Designing an antibody Fv against a PTS EIIB type-3 domain

A glutamate on a helix, followed directly in sequence by a lysine and one turn later by a second glutamate, is the most distinctive feature of this site. It belongs to a PTS EIIB type-3 domain-containing protein from Bacillota, and such domains relay phosphoryl groups during bacterial sugar uptake. All structures and binding effects described here were computed; none was measured.

Target sequence: MKILLACNLGMSTSLLVEKIKEEAKKKNIDAEVDAVPFDKVALSVNQTDILLLGPQVRYLVNKFKDQFGDKIPVIEAMNMSDYALLKADNILRDAMDLYNKKK

The binder was an antibody Fv, its heavy chain marked H: and its light chain L:, each numbered sequentially as shown. Residues without a prefix are the target's.

Starting design: VH: EVQLVESGGGLVKPGGSLKLSCAASGFTSNFNIESWVRQTPEKRLEWVAMIVVLQGETYYPDSVKGRFTISRDNAKNTLYLQMSSLRSEDTAMYYCARDDMLTDSLYWGQGTLVTVSS VL: DIQMTQSPASQSASLGESVTITCLASQTISIALAWYQQKPGKSPQLLIYAASNLADGVPSRFSGSGSGTKFSFKISSLQAEDFVSYYCQQYMVKYTTFGGGTKLEIK

Predicted structure:
């Protein structure tokens, strides 16, 4: 599966991406995880299962659901506390709960 | 009006120790990743330490692991780099950098020079 | 670890010309590539992020392109202040790495 994180620059999220990869591996979830600036999400739409928005771009959630919701099963903003504390286990759990409901 | 100011650089003999400081002003939160990046005499840039300020986790490349320690005094809004067992290849200009996680904005200081020689 | 190979190490050019600088990554970094300008005695300044996005306040004569392992940085219509050093940086992983730099000199 493909998990995409979207934010302003994409620079501050690289460490969170690595922590989510580690957490997926612990849980035997085969996941590809990347981060991009929000204006480049369209380039990855056809390969993305879960789109997670950083808190700085949470205002785009409904726009992205309207624009990409037919192709991306899960589009949500990350909890701000989990993002700032790099709580990859919480982030992955919440994302997978939503994804499994869509199956 | 954001400012990062490094200090504590100087001349030190191999095997010696030095502590660098980076004073930050104009910032209002601790939701940031702070780093030390050095520039060698050959002008190569190398990341040497990182801290996630609120979470407290630290990271180092193998070249300095065990010799360098990044730390922070949140009350003084000051980042530190404790360097020990210094080698001639540690000679560089040392910059601090701050990535604000809430605005995704990147800031650099102006650097402090460390020279390691006999 | 991801190695960044930047070329050329130095480049001469005249005012008003265009130059292209390249960075090659040892493995895919998608678009997680930044370009910095560094003036003598100053810290690096971000010009481009995500391979092609201009940072705020950066003139449009600067541009970037590429994805995966090959990346290009172009300065069109060179100005006197552009004859300084440039670096690429990958930020795909926490062990971020920089290219070796390119010094741009006026002919």
């Amino acid at each position: 599966m493909k998990i995409l994180l979207a934010c302003n620059l994409g620079m501050s999220t690289s460490l969170l991406v690595e922590k989510i990869k580690e957490e997926a591996k612990k849980k035997n979830i085969d996941a590809e995880v990347d981060a991009v600036p929000f204006d480049k999400v369209a380039l990855s739409v056809n390969q993305t299962d879960i789109l997670l928005l950083g808190p700085q771009v949470r205002y785009l959630v409904n726009k992205f659901k309207d624009q990409f919701g037919d192709k991306i099963p899960v589009i949500e903003a990350m909890n701000m506390s989990d993002y700032a504390l790099l709580k990859a286990d919480n982030i992955l759990r919440d994302a997978m709960d939503l994804y499994n409901k869509k199956k | 009006e954001v400012q990062l100011v490094e200090s504590g650089g100087g001349l030190v003999k191999p095997g010696g120790s030095l502590k660098l400081s980076c004073a930050a002003s104009g910032f209002t939160s601790n939701f940031n990743i702070e780093s030390w990046v050095r520039q060698t005499p050959e002008k190569r840039l190398e990341w040497v330490a990182m801290i996630v300020v609120l979470q407290g986790e630290t990271y180092y490349p193998d070249s300095v692991k065990g010799r360098f320690t990044i730390s922070r005094d949140n009350a003084k809004n000051t980042l530190y780099l404790q360097m020990s067992s210094l080698r001639s290849e540690d000679t560089a200009m040392y910059y601090c950098a701050r990535d604000d996680m809430l605005t995704d904005s990147l800031y650099w200081g102006q650097g402090t020079l460390v020279t390691v020689s006999s | 670890d991801i190695q960044m190979t930047q070329s050329p190490a130095s480049q001469s050019a005249s005012l008003g010309e265009s130059v292209t600088i390249t960075c090659l990554a040892s493995q895919t970094i998608s678009i997680a590539l930044a370009w910095y300008q560094q003036k003598p005695g100053k810290s690096p300044q971000l010009l481009i992020y995500a391979a092609s996005n201009l940072a705020d306040g950066v003139p449009s004569r600067f541009s970037g392109s590429g994805s995966g392992t090959k990346f290009s940085f172009k300065i069109s219509s060179l100005q006197a202040e552009d004859f300084v050093s440039y670096y690429c940086q990958q930020y795909m992983v926490k062990y971020t790495t920089f290219g070796g730099g390119t010094k741009l000199e006026i002919k």

The glutamates are Glu18 and Glu22, and the lysine is Lys19. Around them lie a loop (Asn8 to Gly10), a strand (Asp34 to Pro37) with Asp39 and Lys40 just beyond, and a greasy patch from Met80 to Leu86. In the starting model, the heavy chain covered the loop and the greasy patch, while the light chain reached the strand and Glu18.

The first swap was L:V93T, in CDR-L3. L:Val93 only grazed Glu18. The predicted binding outcome for L:V93T, with the starting design as the point of comparison, was a gain, and the swap was carried forward. L:Thr93 still made only light contact, with Met11 and Glu18, while L:Ala50 gained a backbone hydrogen bond to Lys40. Threonine is close to valine in size but polar, which may suit a charged neighbor better, though the contacts explain little.

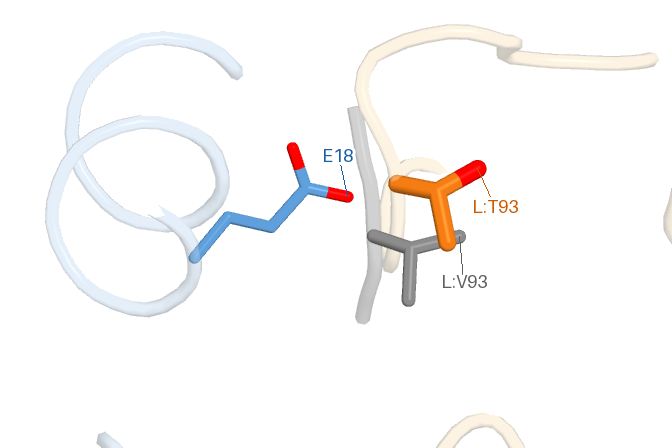
Close-up of L:V93T beside the target's Glu18, with the old side chain in gray, the new one in orange and the target residue in blue. Dashes in these pictures mark polar contacts in a single prediction; the text goes by what most predictions agree on, which may be fewer bonds.

Next came L:S52L + L:T93D. L:Ser52, in CDR-L2, hydrogen-bonded to Lys40, and L:Thr93 lay lightly against Met11 and Glu18. Binding-wise, the L:S52L + L:T93D variant was predicted to be severely impaired, and the best design so far stayed as it was. L:Leu52 merely grazed Lys40, L:Asp93 sat near Glu18, and L:Asn53 lost its hydrogen bonds to Asp39 and Lys40. Two negative charges side by side probably repelled each other, but the swaps were not separated.

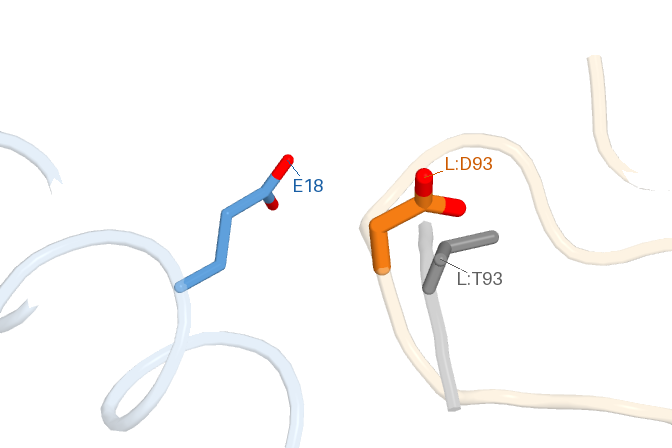
Close-up of L:T93D beside the target's Glu18.

H:D99E followed, in CDR-H3. H:Asp99 hydrogen-bonded to the backbone of Met11. Honestly, the H:D99E mutant looked like an improvement in the predictions, and it became the best design so far. H:Glu99 lay against Gly10 and Met11 and hydrogen-bonded to the backbone of Met11 and Ser12, and to Ser12 itself. The likely reason is reach: glutamate keeps the acid but is one carbon longer.

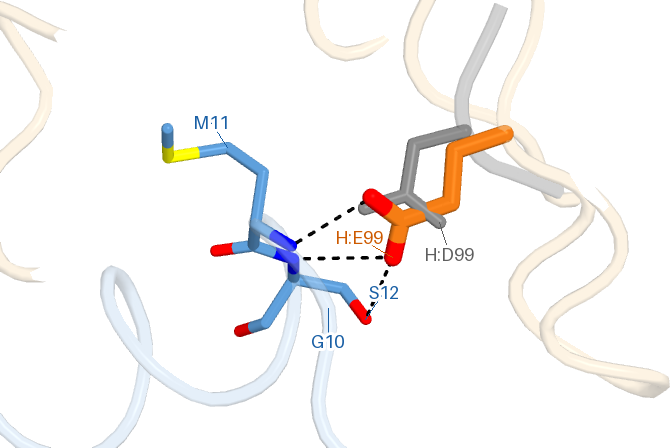
Close-up of H:D99E with the target's Gly10, Met11 and Ser12.

The next design combined H:E99P + H:L102F + L:T93L. H:Glu99 held the contacts just described, H:Leu102 lay against Met80, and L:Thr93 grazed Met11. With H:E99P + H:L102F + L:T93L, the binder was predicted to bind the target far less avidly, so none was kept. H:Pro99 hardly met Met11, H:Phe102 made a backbone hydrogen bond to Asn8, and L:Leu93 touched Met11 and Ser14 only lightly. The whole binder shifted, and H:Phe31 came away from Met80 and Ala84. Proline cannot replace glutamate's hydrogen bonds, a probable part of the loss, though the shares of the three swaps are unknown.

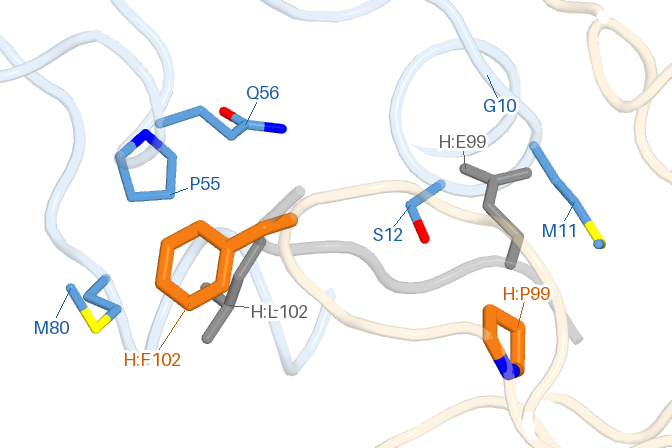
Close-up of H:E99P and H:L102F with the target's Gly10, Met11, Ser12, Pro55, Gln56 and Met80.

H:D104N tested another CDR-H3 acid. H:Asp104 lay against Asn8, hydrogen-bonded to its backbone and also bonded to Gln56. Scoring H:D104N suggested essentially unchanged binding to the target, and the best design so far stood. H:Asn104 kept both contacts with Asn8 but lost the one with Gln56. Asparagine is similar in size and still polar, so the negative charge itself probably matters little here.

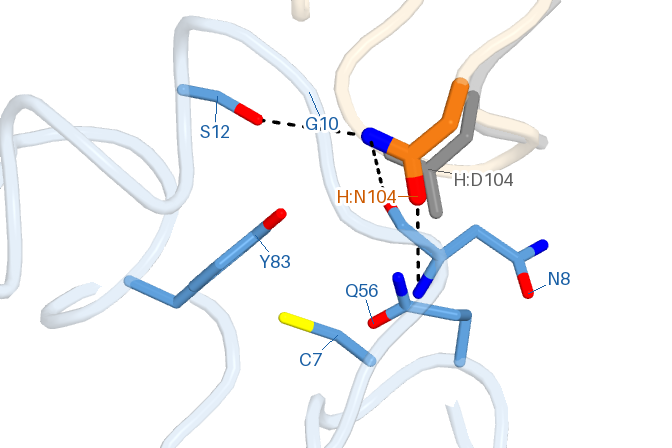
Close-up of H:D104N with the target's Cys7, Asn8, Gly10, Ser12, Gln56 and Tyr83.

Then came H:Y59K + L:Y91W. H:Tyr59, in CDR-H2, only grazed Lys19; L:Tyr91, in CDR-L3, lay against Leu9 and Gly10, with a backbone hydrogen bond to Ser14. The predicted binding outcome for H:Y59K + L:Y91W, with the best design so far as the point of comparison, was a heavy loss, and neither swap was kept. H:Lys59 had no steady contact, while L:Trp91 kept the backbone bond and lay against Gly10 and Met11. A lysine near Lys19 may be unwelcome because the charges match, but the contacts do not account for so large a drop or say which swap caused it.

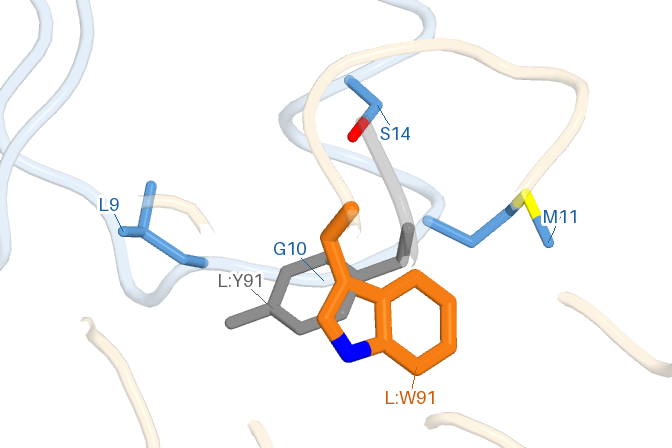
Close-up of L:Y91W with the target's Leu9, Gly10, Met11 and Ser14.

L:S52A + L:M92L was next. L:Ser52 hydrogen-bonded to Lys40, and L:Met92 skimmed Ser14. Binding-wise, the L:S52A + L:M92L variant was predicted to be about unchanged, and the best design so far remained in place. L:Ala52 kept only a slight touch on Lys40, and L:Leu92 met Ser14 much as methionine had. The lost hydrogen bond was probably worth little, and leucine is a close greasy match for methionine.

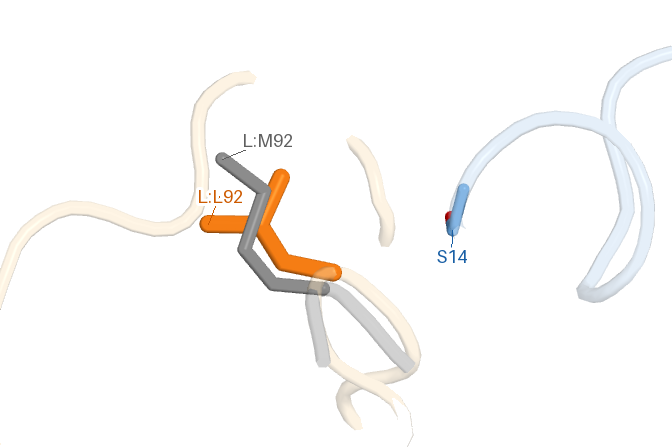
Close-up of L:M92L beside the target's Ser14.

H:M101I + L:I31Y changed both chains. H:Met101 lay against Ser12, Tyr83 and Ala84, with a backbone hydrogen bond to Tyr83; L:Ile31, in CDR-L1, lay against Leu9. Honestly, the H:M101I + L:I31Y mutant looked like an improvement, as far as prediction goes, and both swaps were carried forward. H:Ile101 lost the backbone bond but added Leu86 to its neighbors, and L:Tyr31 covered Val36, Pro37 and Lys40. Tyrosine's large aromatic side chain probably helped cover the strand, though the pair was never split.

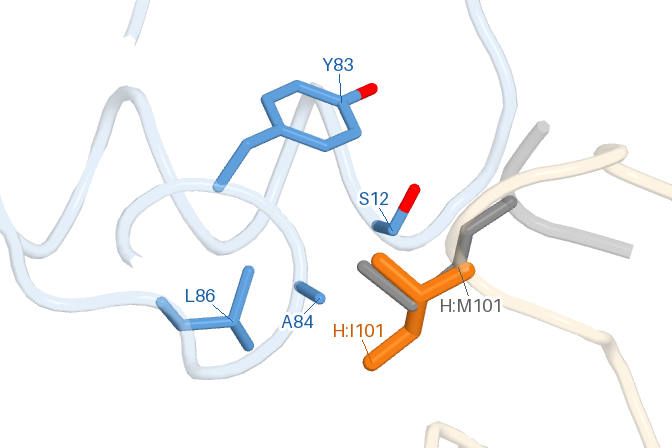
Close-up of H:M101I with the target's Ser12, Tyr83, Ala84 and Leu86.

The next trio was H:L54A + L:M92K + L:K94R. H:Leu54, in CDR-H2, lay against Leu85; L:Met92 brushed Ser14 and Glu18; L:Lys94 formed a salt bridge and a backbone hydrogen bond with Glu18. With H:L54A + L:M92K + L:K94R, the binder was predicted to bind the target more avidly, and all three became part of the best design so far. H:Ala54 scarcely met Leu85, but L:Lys92 formed a salt bridge with Asp34, and L:Arg94 bridged both Glu18 and Glu22 while resting on Leu15. Placing positive charge against these acids is the likeliest source of the gain, although no swap was tested alone.

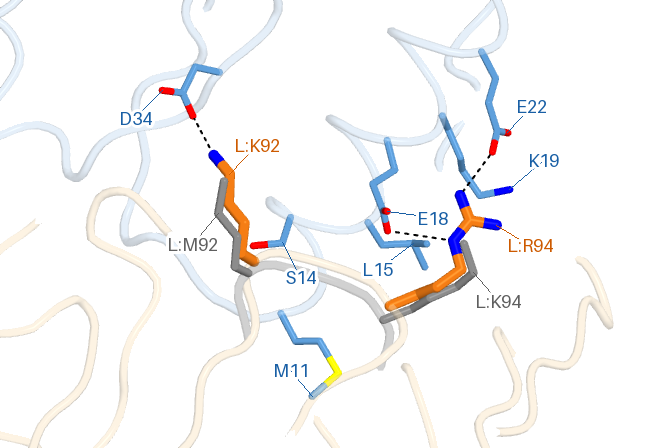
Close-up of L:M92K and L:K94R with the target's Met11, Ser14, Leu15, Glu18, Lys19, Glu22 and Asp34.

L:N53K came alone, in CDR-L2, where L:Asn53 skimmed Pro37 and Asp39. Scoring L:N53K suggested roughly unchanged binding to the target, and the asparagine stayed. L:Lys53 formed a salt bridge with Asp39, yet the contacts do not show why this brought no predicted benefit.

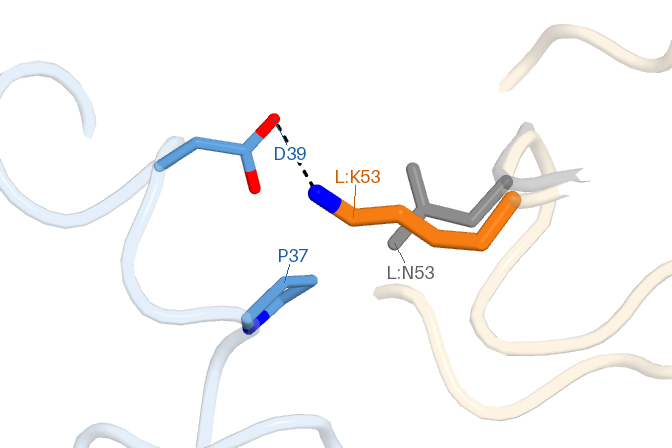
Close-up of L:N53K with the target's Pro37 and Asp39.

H:S29T + H:I33L + L:T96I followed. H:Ser29 had no steady contact, H:Ile33 lay against Met11 and Ser12, and L:Thr96 just reached Met11. The predicted binding outcome for H:S29T + H:I33L + L:T96I, with the best design so far as the point of comparison, was a wash, and none was adopted. H:Thr29 still touched nothing steadily, H:Leu33 kept both neighbors, and L:Ile96 lay more fully on Met11. Leucine and isoleucine are equal in size and greasiness, which fits the small effect.

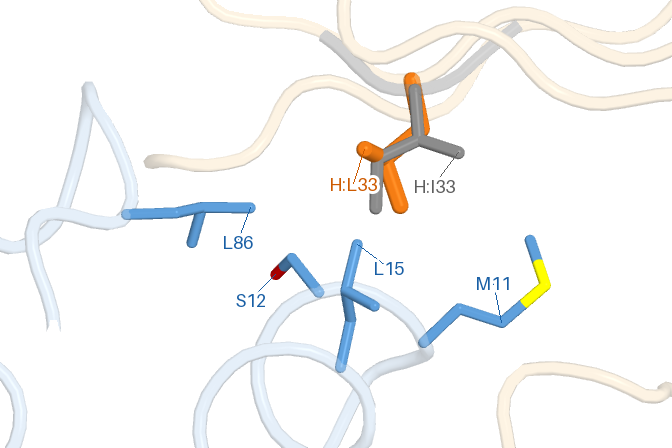
Close-up of H:I33L with the target's Met11, Ser12, Leu15 and Leu86.

H:Q55T + L:S52D + L:N53K came next. H:Gln55, in CDR-H2, hydrogen-bonded to Lys19 and to the backbone of Leu85 and Leu86; L:Ser52 and L:Asn53 made only light contacts around Pro37, Asp39 and Lys40. Binding-wise, the H:Q55T + L:S52D + L:N53K variant was predicted to be about unchanged, and the best design so far held. H:Thr55 only grazed Leu85. L:Asp52 bridged to Lys40 but sat near Asp39, while L:Lys53 bridged to Asp39 but sat near Lys40. Attraction and repulsion may largely have canceled.

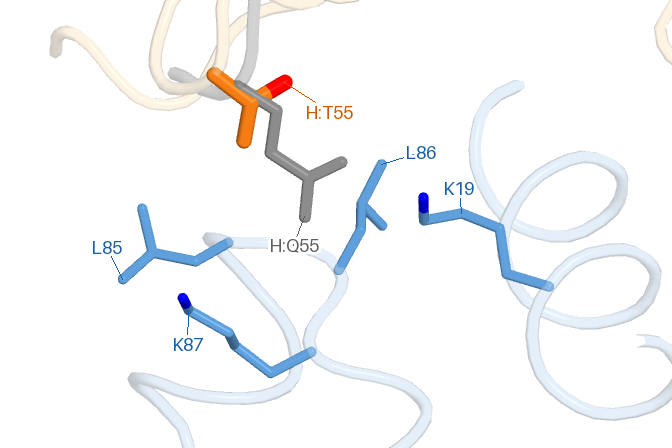
Close-up of H:Q55T with the target's Lys19, Leu85, Leu86 and Lys87.

H:D104G removed a side chain that hydrogen-bonded to Asn8 and Gln56. Honestly, the H:D104G mutant looked like a wash in the predictions, and H:Asp104 was retained. H:Gly104 had no steady contact with the target, so those hydrogen bonds probably contributed little overall.

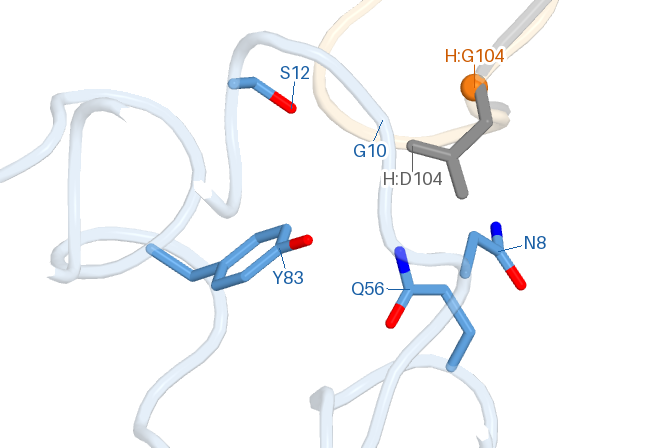
Close-up of H:D104G with the target's Asn8, Gly10, Ser12, Gln56 and Tyr83.

H:I33L + L:N53K paired two swaps already seen. H:Ile33 lay against Met11 and Ser12, and L:Asn53 skimmed Pro37 and Asp39. With H:I33L + L:N53K, the binder was predicted to bind the target about as before, and neither was adopted. H:Leu33 kept its neighbors and L:Lys53 again bridged to Asp39. The similarity of leucine to isoleucine probably explains the first; the contacts leave the second unexplained.

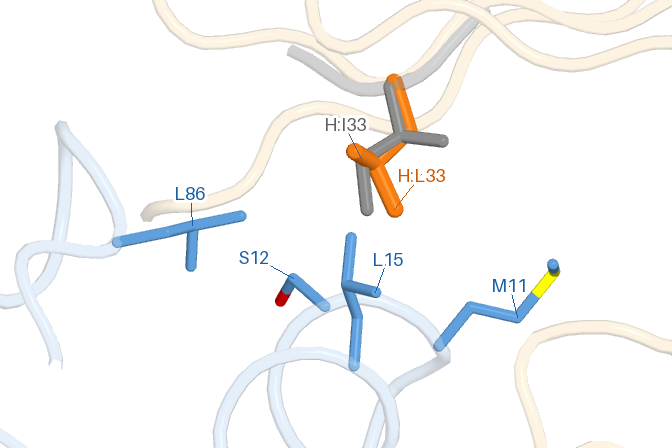
Close-up of H:I33L, here paired with L:N53K, with the target's Met11, Ser12, Leu15 and Leu86.

L:S30A + L:Y31S + L:R94N altered the light chain at three points. L:Ser30 grazed Asp34 and Ala35, L:Tyr31 covered Val36, Pro37 and Lys40, and L:Arg94 held Glu18 and Glu22 while resting on Leu15. Scoring L:S30A + L:Y31S + L:R94N suggested much poorer binding to the target, and all three were dropped. L:Ala30 had no steady contact, L:Ser31 only skimmed Leu9, and L:Asn94 only skimmed Leu15. Losing a large aromatic side chain and a positive charge together plausibly explains the drop, but not how it divides.

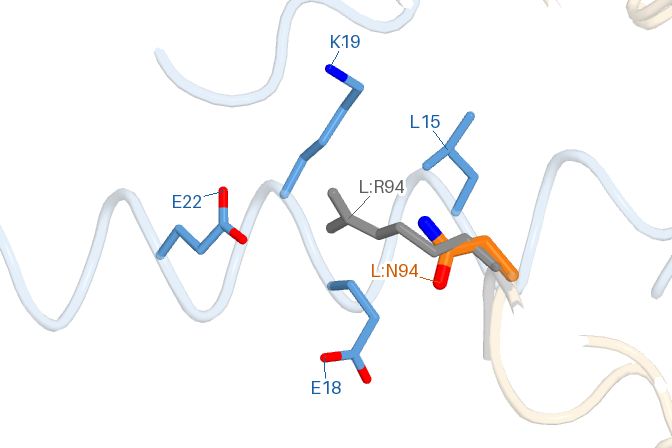
Close-up of L:R94N with the target's Leu15, Glu18, Lys19 and Glu22.

H:I33V + H:D104I + L:K92L touched three positions met before. H:Ile33 lay against Met11 and Ser12, H:Asp104 hydrogen-bonded to Asn8 and Gln56, and L:Lys92 formed its salt bridge with Asp34. The predicted binding outcome for H:I33V + H:D104I + L:K92L, with the best design so far as the point of comparison, was a loss, and none was kept. H:Val33 only grazed Ser12, H:Ile104 lay against Gly10, and L:Leu92 merely brushed Ser14. Leucine cannot pair with Asp34's charge, which may be part of the cause, but the swaps were not separated.

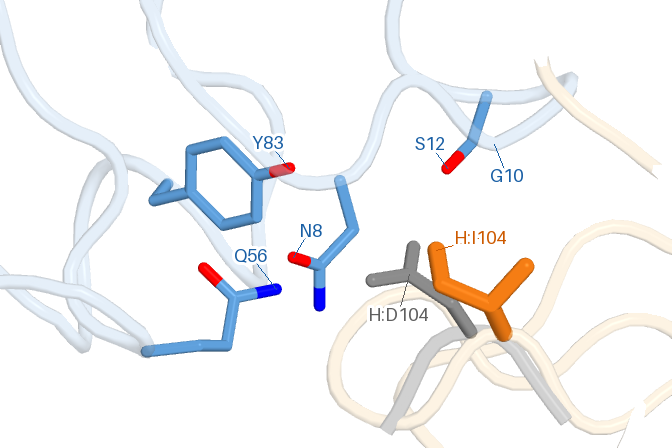
Close-up of H:D104I with the target's Asn8, Gly10, Ser12, Gln56 and Tyr83.

The overall best was therefore the design that emerged from H:L54A + L:M92K + L:K94R. It also carried L:V93T, H:D99E, H:M101I and L:I31Y, and was predicted to bind far better than the starting design.

Final design: VH: EVQLVESGGGLVKPGGSLKLSCAASGFTSNFNIESWVRQTPEKRLEWVAMIVVAQGETYYPDSVKGRFTISRDNAKNTLYLQMSSLRSEDTAMYYCAREDILTDSLYWGQGTLVTVSS VL: DIQMTQSPASQSASLGESVTITCLASQTISYALAWYQQKPGKSPQLLIYAASNLADGVPSRFSGSGSGTKFSFKISSLQAEDFVSYYCQQYKTRYTTFGGGTKLEIK

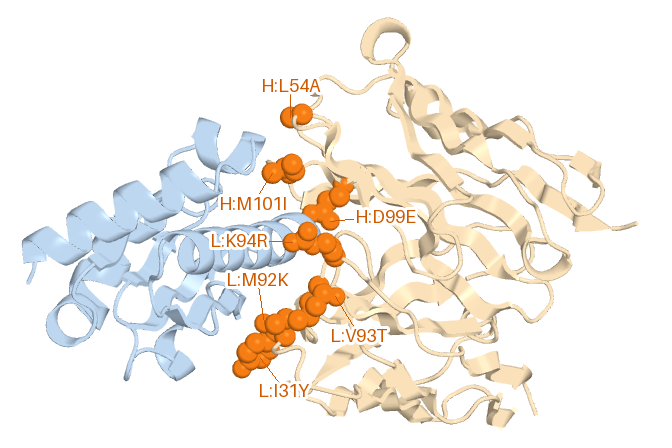
The whole final complex, with the target in pale blue, the binder in pale orange and the side chains that differ from the start as orange spheres.

For this target, the predictions favor a light chain that brings positive charge to the acids: arginine at L:94 for Glu18 and Glu22, and lysine at L:92 for Asp34. They also favor tyrosine at L:31 over Val36 and Pro37. All three rest on combined swaps, so their separate worth is uncertain. On the heavy chain, glutamate at H:99 has the clearest support, having been predicted better than aspartate on its own; it hydrogen-bonds around Met11 and Ser12. Isoleucine suits H:101, within the pair that introduced it, and isoleucine or leucine serves at H:33 against Met11. At L:93, a small polar threonine was favored over valine, while an acid facing Glu18 is best avoided, as is proline at H:99, though both were tried only in company. H:104 tolerated asparagine and glycine, and lysine at L:53 brought no predicted gain even with a new salt bridge. An added contact, then, is not by itself a reason to expect tighter binding.